Designing a minibinder against nuclear transport factor 2

A tryptophan, with its broad ring and hydrogen-bonding nitrogen, is the landmark of this site on nuclear transport factor 2. It sits on a strand, near a polar loop and a helical stretch rich in leucine and phenylalanine.

Target sequence: MFVILLMFFSRLSQNLTRLYLDKATLVWNGNAVSGNDALADFFDSLPSSEFQVQTLDCQPVHEQATQGQTTLLVVTGGTVKFEGNKQRFFNQNFLLTAQATPNNDQPVWKIASDCFRFQDWSS

Starting binder, a helical protein of 87 residues: SLAEMKSVALSMAADLMIVLIEKHEKEGMSPKEAAEYLYEYFEEAGLEDDEAYKAIKGNLRQDYSEKEYKKNMKLLKKVMKLVKKMN

This is the structural model for those sequences.
């Protein structure tokens, strides 16, 4: 589902920054990208991609570790194909935070942290 | 954790609708094309239409001024009618 939305945004030529907090950080193969402007530039630099999520784990993070912020750890793994490149294994994890939403029964979730790495060494 | 993942999926459905509203306004995306994107997302995320509608409506109320909210709700209602026909 979450990765599915990333595919839709790519198909719509829409950058992903709406999904991220203003102060969110991305670590892409060890390289840090912080803040909405840098994230927008980074996402615009990527080719179109197709993801096949093969594993997904989700657990809440203890409130003491997050200073009381409702936070989910989401860990994904699978394969990805970027246009013009061969299919590769990946691992990606997210910290998602629930935002206060007056007059709304459903929480709004945003990405606080995103860590992505190609994982081609499994064999 | 299924309830938490559904909550995330509902939040993301609203983000998708906001993008589709922008495409409709700025690029002339038809309500039918927008409905096709939402239908595909609901199917893949396992979301029920009425539940997704409520979550999207709540987020539009928060994200838009009263004038914009009323306009965008007209599009959302039209799109959701089309999504229901695709079922």
């Amino acid at each position: 589902m979450f990765v599915i939305l990333l595919m839709f945004f790519s198909r719509l030529s829409q950058n992903l920054t709406r999904l991220y907090l203003d102060k969110a950080t991305l670590v892409w193969n060890g390289n840090a990208v912080s803040g909405n402007d840098a994230l927008a530039d980074f996402f615009d630099s990527l080719p179109s991609s197709e993801f096949q999520v093969q594993t997904l784990d989700c657990q809440p993070v203890h409130e003491q570790a997050t200073q009381g912020q409702t936070t989910l750890l989401v860990v994904t793994g699978g394969t990805v194909k970027f246009e013009g490149n061969k299919q590769r294994f990946f691992n990606q994890n997210f910290l998602l935070t629930a935002q206060a939403t007056p007059n709304n029964d459903q929480p709004v979730w945003k990405i606080a942290s995103d860590c992505f790495r190609f994982q081609d060494w499994s064999s | 954790s299924l309830a938490e993942m559904k909550s995330v999926a509902l939040s993301m459905a609203a983000d998708l609708m906001i993008v589709l509203i922008e495409k409709h306004e700025k690029e002339g995306m038809s309500p039918k094309e927008a409905a096709e994107y939402l239908y595909e997302y609901f199917e893949e995320a396992g979301l029920e239409d009425d539940e997704a509608y409520k979550a999207i409506k709540g987020n539009l109320r928060q994200d838009y001024s009263e004038k914009e909210y009323k306009k965008n709700m007209k599009l959302l209602k039209k799109v959701m009618k089309l999504v229901k026909k695709m079922n």

Nothing here is measured in a lab: every structure and every effect on binding is computed. Each trial makes several swaps in the template, the best design so far. Swapped residues belong to the binder, and the residues they touch belong to the target.

Trial 1. The swaps are glutamate 40 to phenylalanine in helix 2 and glutamine 62 to tyrosine in helix 3. Glu40 packs on Phe8 and forms a salt bridge with Arg11; Gln62 touches Thr101. The predicted effect on binding is neutral, so the template stays. Phe40 keeps only Phe8, while Tyr62 adds Pro102, perhaps offsetting the lost salt bridge.

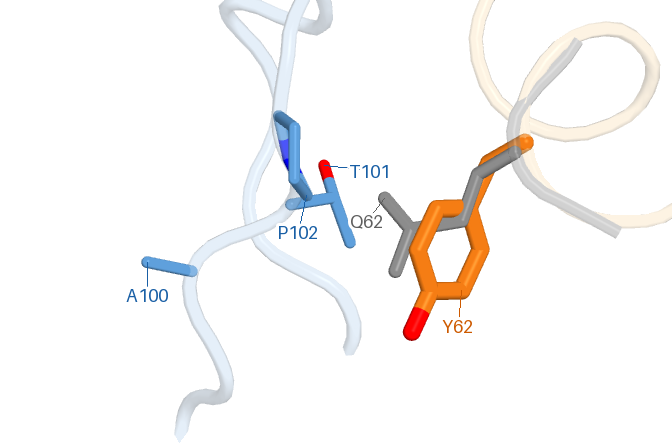
Glutamine 62 to tyrosine near Thr101 and Pro102, with the old side chain gray, the new one orange and target residues blue. The close-ups each come from a single predicted structure, whose polar contacts are dashed; the discussion ignores those that don't recur across predictions.

Trial 2. Aspartate 15 to threonine in helix 1 accompanies tyrosine 37 to tryptophan in helix 2. Asp15 touches Arg18 and Leu19 and pairs with Lys110; Tyr37 rests on Leu12. One would expect tighter binding, and this variant becomes the template. Thr15 gives up the salt bridge but adds Phe9, and Trp37 spans Phe8, Arg11 and Leu12. Either swap may help by covering more of this greasy helical surface.

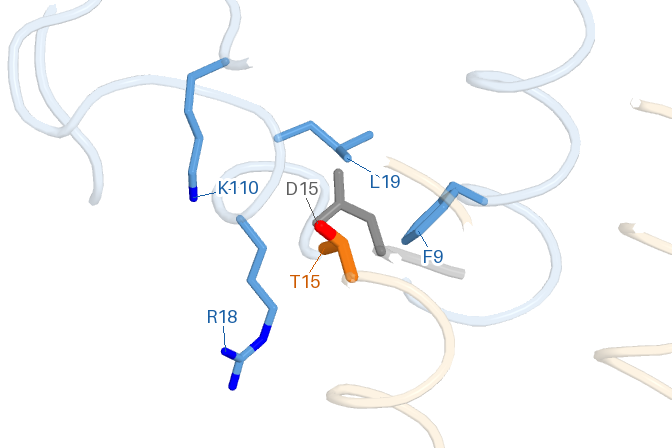
Aspartate 15 to threonine, with the target's Phe9, Arg18, Leu19 and Lys110.

Trial 3. Next come alanine 45 to phenylalanine in helix 2 and arginine 61 to tryptophan in helix 3. Ala45 touches Leu5, while Arg61 has no stable partner. In the model, the binder appears to bind far less tightly. It cannot be placed reliably, so contacts offer no explanation, though a ring may not fit where alanine sat.

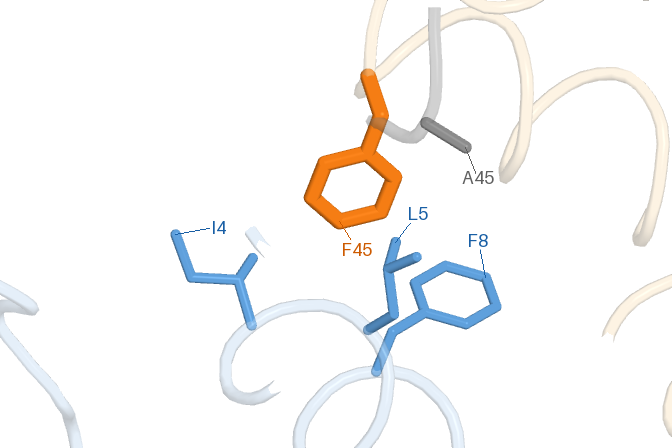
Alanine 45 to phenylalanine, laid onto the template's pose beside the target's Ile4, Leu5 and Phe8.

Trial 4. The swaps are methionine 5 to isoleucine, tryptophan 37 to isoleucine and glycine 58 to asparagine. Met5, in helix 1, packs on Phe2 and Cys58; Trp37 covers Phe8, Arg11 and Leu12; Gly58, in helix 3, grazes Asn104. Applied to the template, they are predicted to disfavor binding. Ile5 trades Phe2 for Met1, Asn58 only skims the loop, and Ile37 hardly reaches the tryptophan's partners. Thinner hydrophobic packing is a plausible cause.

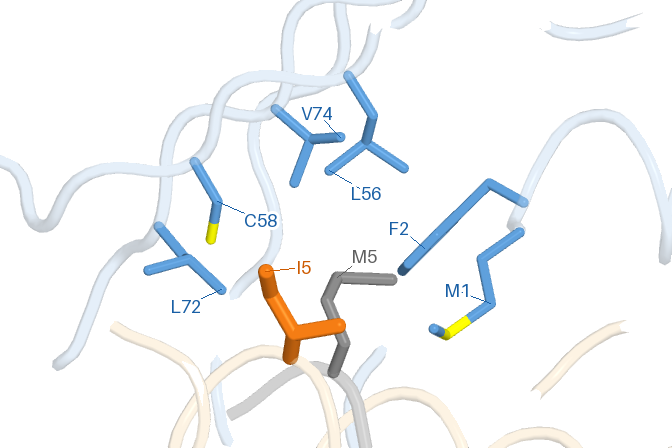
Methionine 5 to isoleucine, with the target's Met1, Phe2 and Cys58.

Trial 5. Tryptophan 37 to isoleucine now comes with glutamine 62 to aspartate. Trp37 lies across Phe8, Arg11 and Leu12, and Gln62 touches Thr101. The computed call is unfavorable. Asp62 adds Pro102 and hydrogen bonds to Asn103, but Ile37 holds only Phe8. Losing the broad ring may cost more than the loop contacts return.

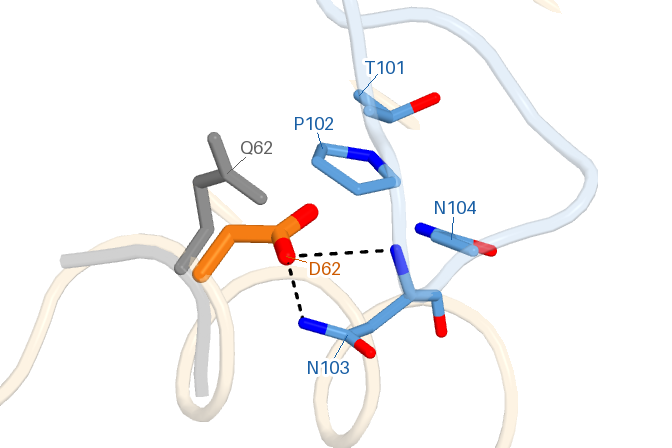
Glutamine 62 to aspartate, beside the target's loop from Thr101 to Asn104.

Trial 6. This trial combines leucine 20 to glutamate, glutamate 40 to glutamine and tyrosine 41 to aspartate. Leu20, in helix 1, touches Leu12; in helix 2, Glu40 meets Phe8 and Arg11, and Tyr41 covers Leu5 and Phe8. One would expect much weaker binding. The binder shifts, leaving Glu20 without a steady partner, Asp41 on Met7 and Gln40 just brushing that residue. Burying charge is costly, which probably makes carboxylates poor substitutes on this hydrophobic face.

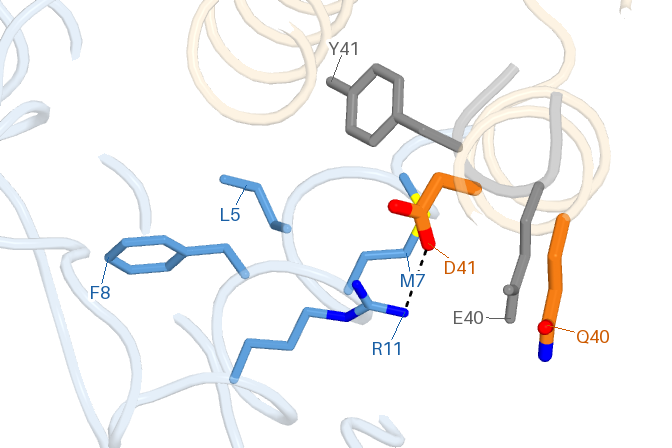
Tyrosine 41 to aspartate and glutamate 40 to glutamine, with the target's Leu5, Met7, Phe8 and Arg11.

Trial 7. Glutamate 40 to tyrosine is paired with glutamine 62 to leucine. Glu40 contacts Phe8 and Arg11, and Gln62 contacts Thr101. The modelled binder appears to bind less tightly. Tyr40 keeps Phe8 without the salt bridge, and Leu62 adds Pro102. The lost charge pair may matter, although trial 1 makes similar contact changes with no net predicted cost.

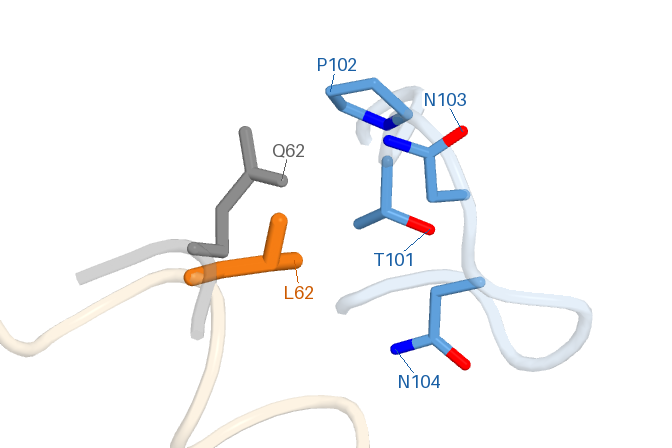
Glutamine 62 to leucine, near the target's Thr101 and Pro102.

Trial 8. The swaps are alanine 34 to methionine, asparagine 59 to arginine and glutamine 62 to aspartate. Ala34, in helix 2, has no steady target contact; in helix 3, Asn59 brushes Asn104 and Val108, and Gln62 touches Thr101. Together they are predicted to favor binding, and all three enter the template. Met34 still lacks a partner, Arg59 packs on Val108, and Asp62 moves to Asn103. A better fit around the loop is plausible, and it suggests that Ile37 is the liability in trial 5.

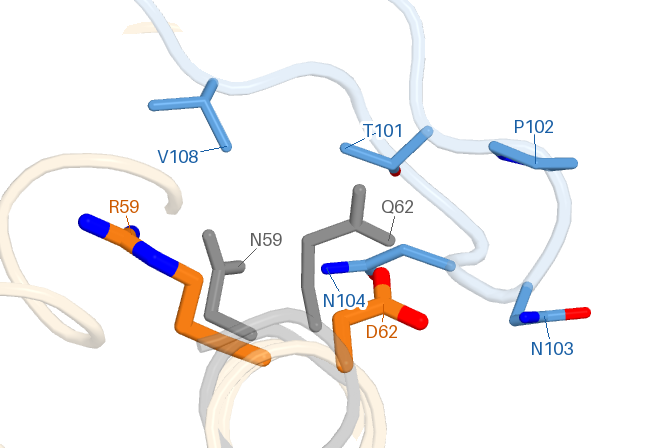
Glutamine 62 to aspartate and asparagine 59 to arginine, with the target's Thr101, Asn103, Asn104 and Val108.

Trial 9. Serine 11 to asparagine in helix 1 comes with arginine 59 to serine. Ser11 packs on Trp109, the landmark tryptophan, and hydrogen bonds to its backbone; Arg59 leans on Val108. The computed call is strongly unfavorable. Asn11 keeps the hydrogen bond and adds Val108, while Ser59 merely grazes Asn104. Other helix 1 residues lose Pro60, Phe2 and Phe9, so the larger asparagine may unseat the helix, though losing the arginine could also contribute.

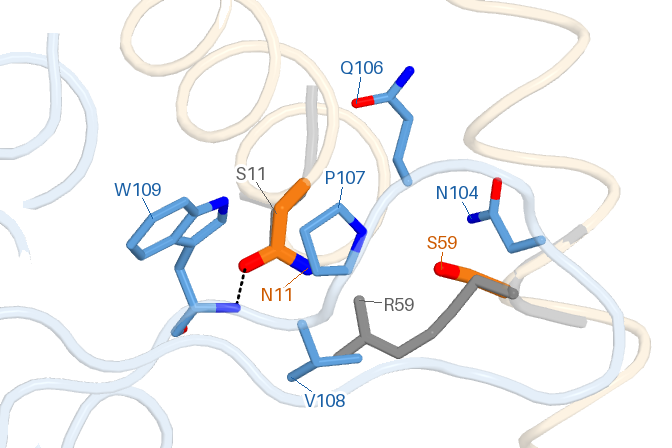
Serine 11 to asparagine and arginine 59 to serine, with the target's Asn104, Val108 and Trp109.

Trial 10. Here the swaps are glutamate 4 to aspartate, lysine 23 to alanine and arginine 61 to proline. In helix 1, Glu4 packs on Pro60 and Leu72, and Lys23 on Leu12; Arg61 skims Asn103. One would expect far weaker binding. No dependable pose emerges to explain why, but shorter side chains could lose packing, and proline tends to break helices.

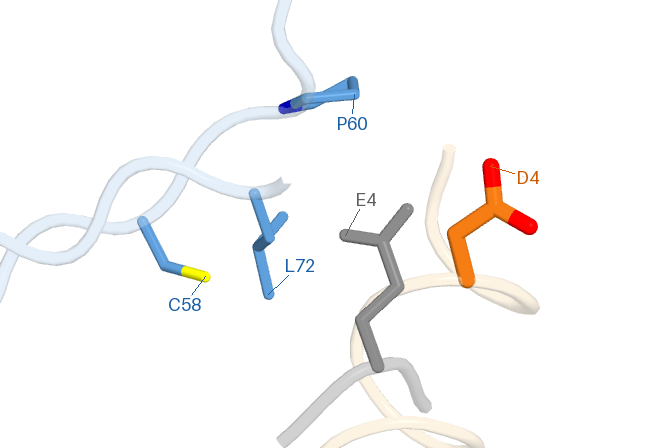
Glutamate 4 to aspartate, with the target's Cys58, Pro60 and Leu72.

Trial 11. Glutamate 4 to leucine joins isoleucine 18 to glutamate, both in helix 1. Glu4 lies against Pro60 and Leu72, and Ile18 just brushes Arg18. The modelled binder appears to bind more tightly and becomes the template. Leu4 keeps both partners and adds Trp109, a nonpolar setting that probably suits leucine better than a charge. Glu18 still only brushes Arg18, though their opposite charges might help.

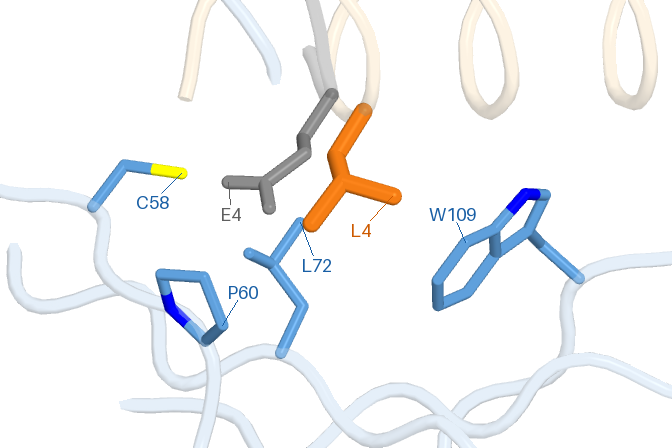
Glutamate 4 to leucine, with the target's Pro60, Leu72 and Trp109.

Trial 12. The swaps are valine 8 to leucine in helix 1 and tryptophan 37 to isoleucine. Val8 nestles among Phe2, Leu96 and Trp109; Trp37 covers Phe8, Arg11 and Leu12. The pair is predicted to disfavor binding. Leu8 trades Leu96 for Leu72, and Ile37 retains only Phe8. Every variant carrying Ile37 falls behind, which casts suspicion on it and leaves the effect of Leu8 unclear.

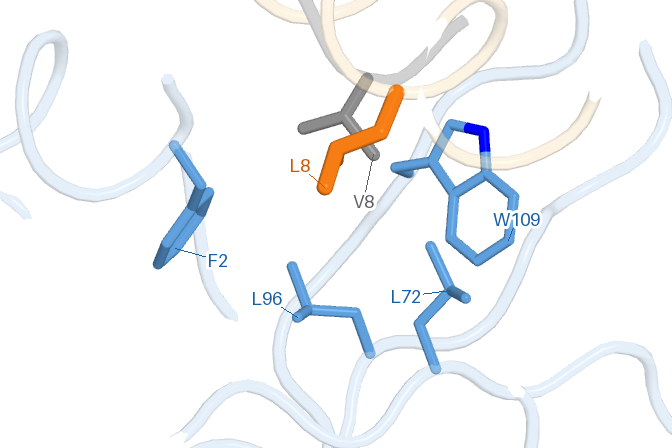
Valine 8 to leucine, among the target's Phe2, Leu72, Leu96 and Trp109.

Trial 13. Leucine 4 to phenylalanine accompanies tryptophan 37 to phenylalanine. Leu4 touches Pro60, Leu72 and Trp109; Trp37 touches Phe8, Arg11 and Leu12. The computed call is unfavorable. Both rings keep the old partners, so those contacts do not explain it. Elsewhere, the binder's Met12, Thr15 and Val19 lose Phe9, Leu19 and Leu12 respectively, hinting that helix 1 seats less well.

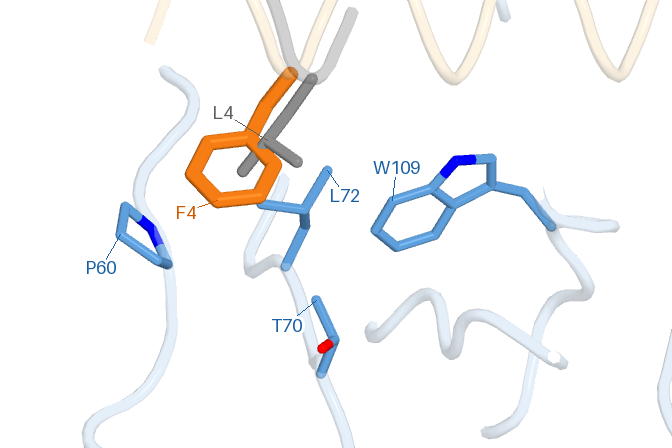
Leucine 4 to phenylalanine, with the target's Pro60, Leu72 and Trp109.

Trial 14. This trial tests glutamate 18 to isoleucine and glutamate 40 to phenylalanine. Glu18 grazes Arg18, while Glu40 packs on Phe8 and pairs with Arg11. One would expect weaker binding than the template's. Ile18 also grazes Arg18, and Phe40 keeps Phe8 but has no salt bridge. Removing negative charge near these arginines may be responsible.

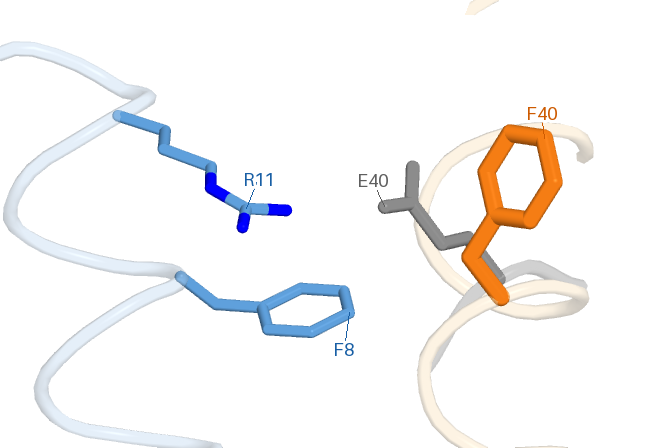
Glutamate 40 to phenylalanine, with the target's Phe8 and Arg11.

Trial 15. The swaps are valine 19 to tryptophan, alanine 55 to threonine and glycine 58 to threonine. Val19, in helix 1, packs on Leu12 and Arg18; in helix 3, the Ala55 backbone hydrogen bonds to Asn104, and Gly58 skims Asn103 and Asn104. In the model, the binder appears to bind far less tightly. It shifts position, with Trp19 on Leu16, Thr55 brushing Gln106 and Thr58 lacking a steady partner. Added bulk at any of these positions could displace it.

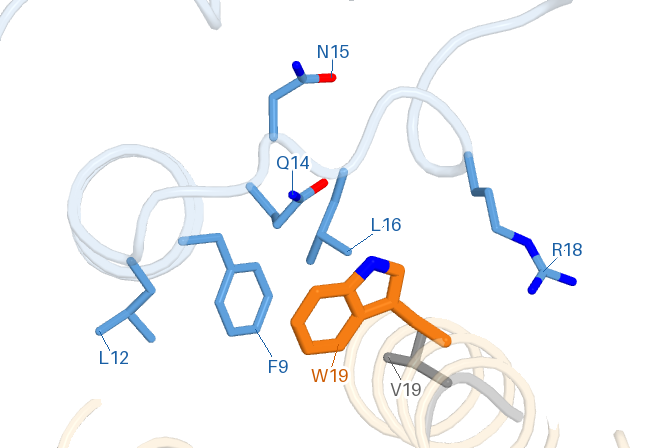
Valine 19 to tryptophan, with the target's Leu12, Leu16 and Arg18.

Trial 16. Serine 11 to phenylalanine comes with glutamate 40 to valine. Ser11 hydrogen bonds to the Trp109 backbone, and Glu40 meets Phe8 and Arg11. These swaps are predicted to disfavor binding strongly. Phe11 packs on Val108 and Trp109 but loses the hydrogen bond, while Val40 keeps neither partner. As in trial 9, position 11 may lack room for a larger side chain.

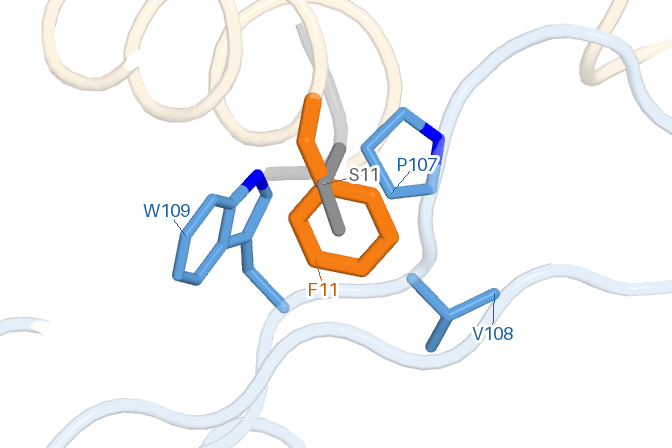
Serine 11 to phenylalanine, with the target's Pro107, Val108 and Trp109.

Trial 17. The swaps are leucine 20 to tyrosine and alanine 45 to valine. Leu20 rests on Leu12, and Ala45 on Leu5. The computed call is unfavorable. Tyr20 keeps Leu12, Val45 moves to Met1, and the binder's Lys23 loses its hydrogen bond to the Leu12 backbone. Either larger residue may disturb a close fit, consistent with trial 3 at position 45.

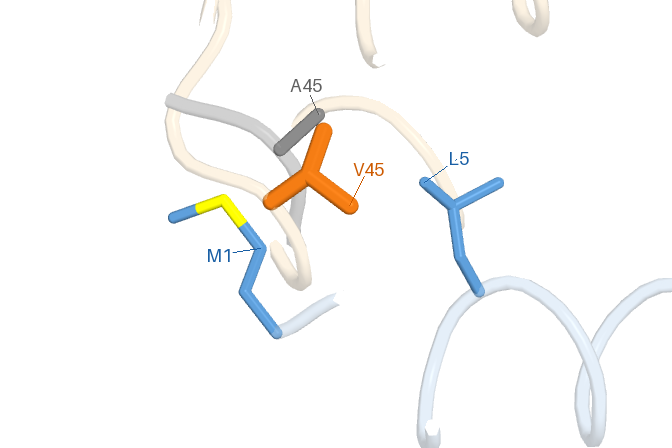
Alanine 45 to valine, with the target's Met1 and Leu5.

Trial 18. Serine 1 to glycine joins leucine 10 to valine and serine 11 to valine. Ser1, at the chain's tip, brushes Cys58 and Pro60; Leu10, in helix 1, packs on Gln106; Ser11 hydrogen bonds to Trp109. One would expect much weaker binding. Without a reliable pose the cause is uncertain, but valine lacks serine's hydroxyl, and branching so near the backbone tends to weaken helices.

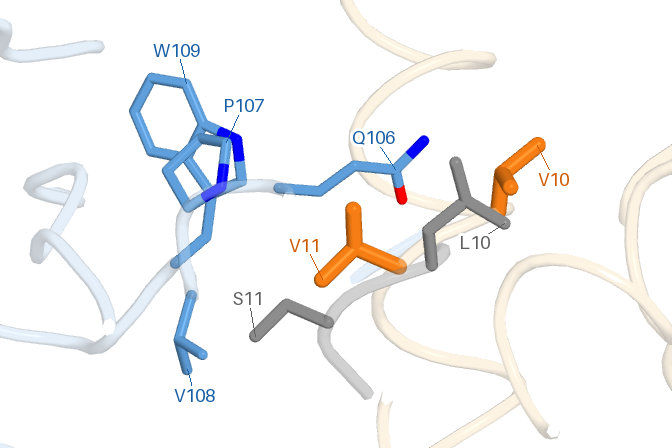
Serine 11 to valine and leucine 10 to valine, beside the target's Gln106 to Trp109.

The best design overall comes from trial 11. It carries Thr15 and Trp37 from trial 2, Met34, Arg59 and Asp62 from trial 8, and its own Leu4 and Glu18. Its modelled interface is confident, and its predicted binding is far better than the starting binder's.

Final sequence: SLALMKSVALSMAATLMEVLIEKHEKEGMSPKEMAEWLYEYFEEAGLEDDEAYKAIKGRLRDDYSEKEYKKNMKLLKKVMKLVKKMN

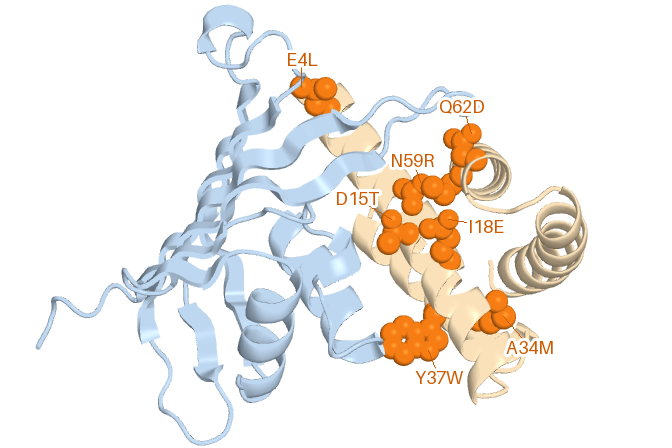
The final complex, with the target pale blue, the binder pale orange and side chains that differ from the start as orange spheres.

What does this target want? No swap is tested alone, so each preference is an inference. The predictions favor a helix with compact hydrophobic residues, Leu4 and Val8, against the target's Trp109, and small polar ones, Ser7 and Ser11, hydrogen bonding to it. The binder's Met12, Thr15, Leu16, Val19 and Leu20 supply nonpolar packing along the target's helical stretch, joined by the broad rings of Trp37 and Tyr41.

At the edges, the predictions favor the binder's Glu22 and Glu40 paired with the target's Arg18 and Arg11, Arg59 lying on Val108, and Asp62 hydrogen bonding to Asn103. They argue against enlarging binder positions 11, 19 or 45, shrinking Trp37, placing carboxylates at 20 or 41, and putting proline in helix 3.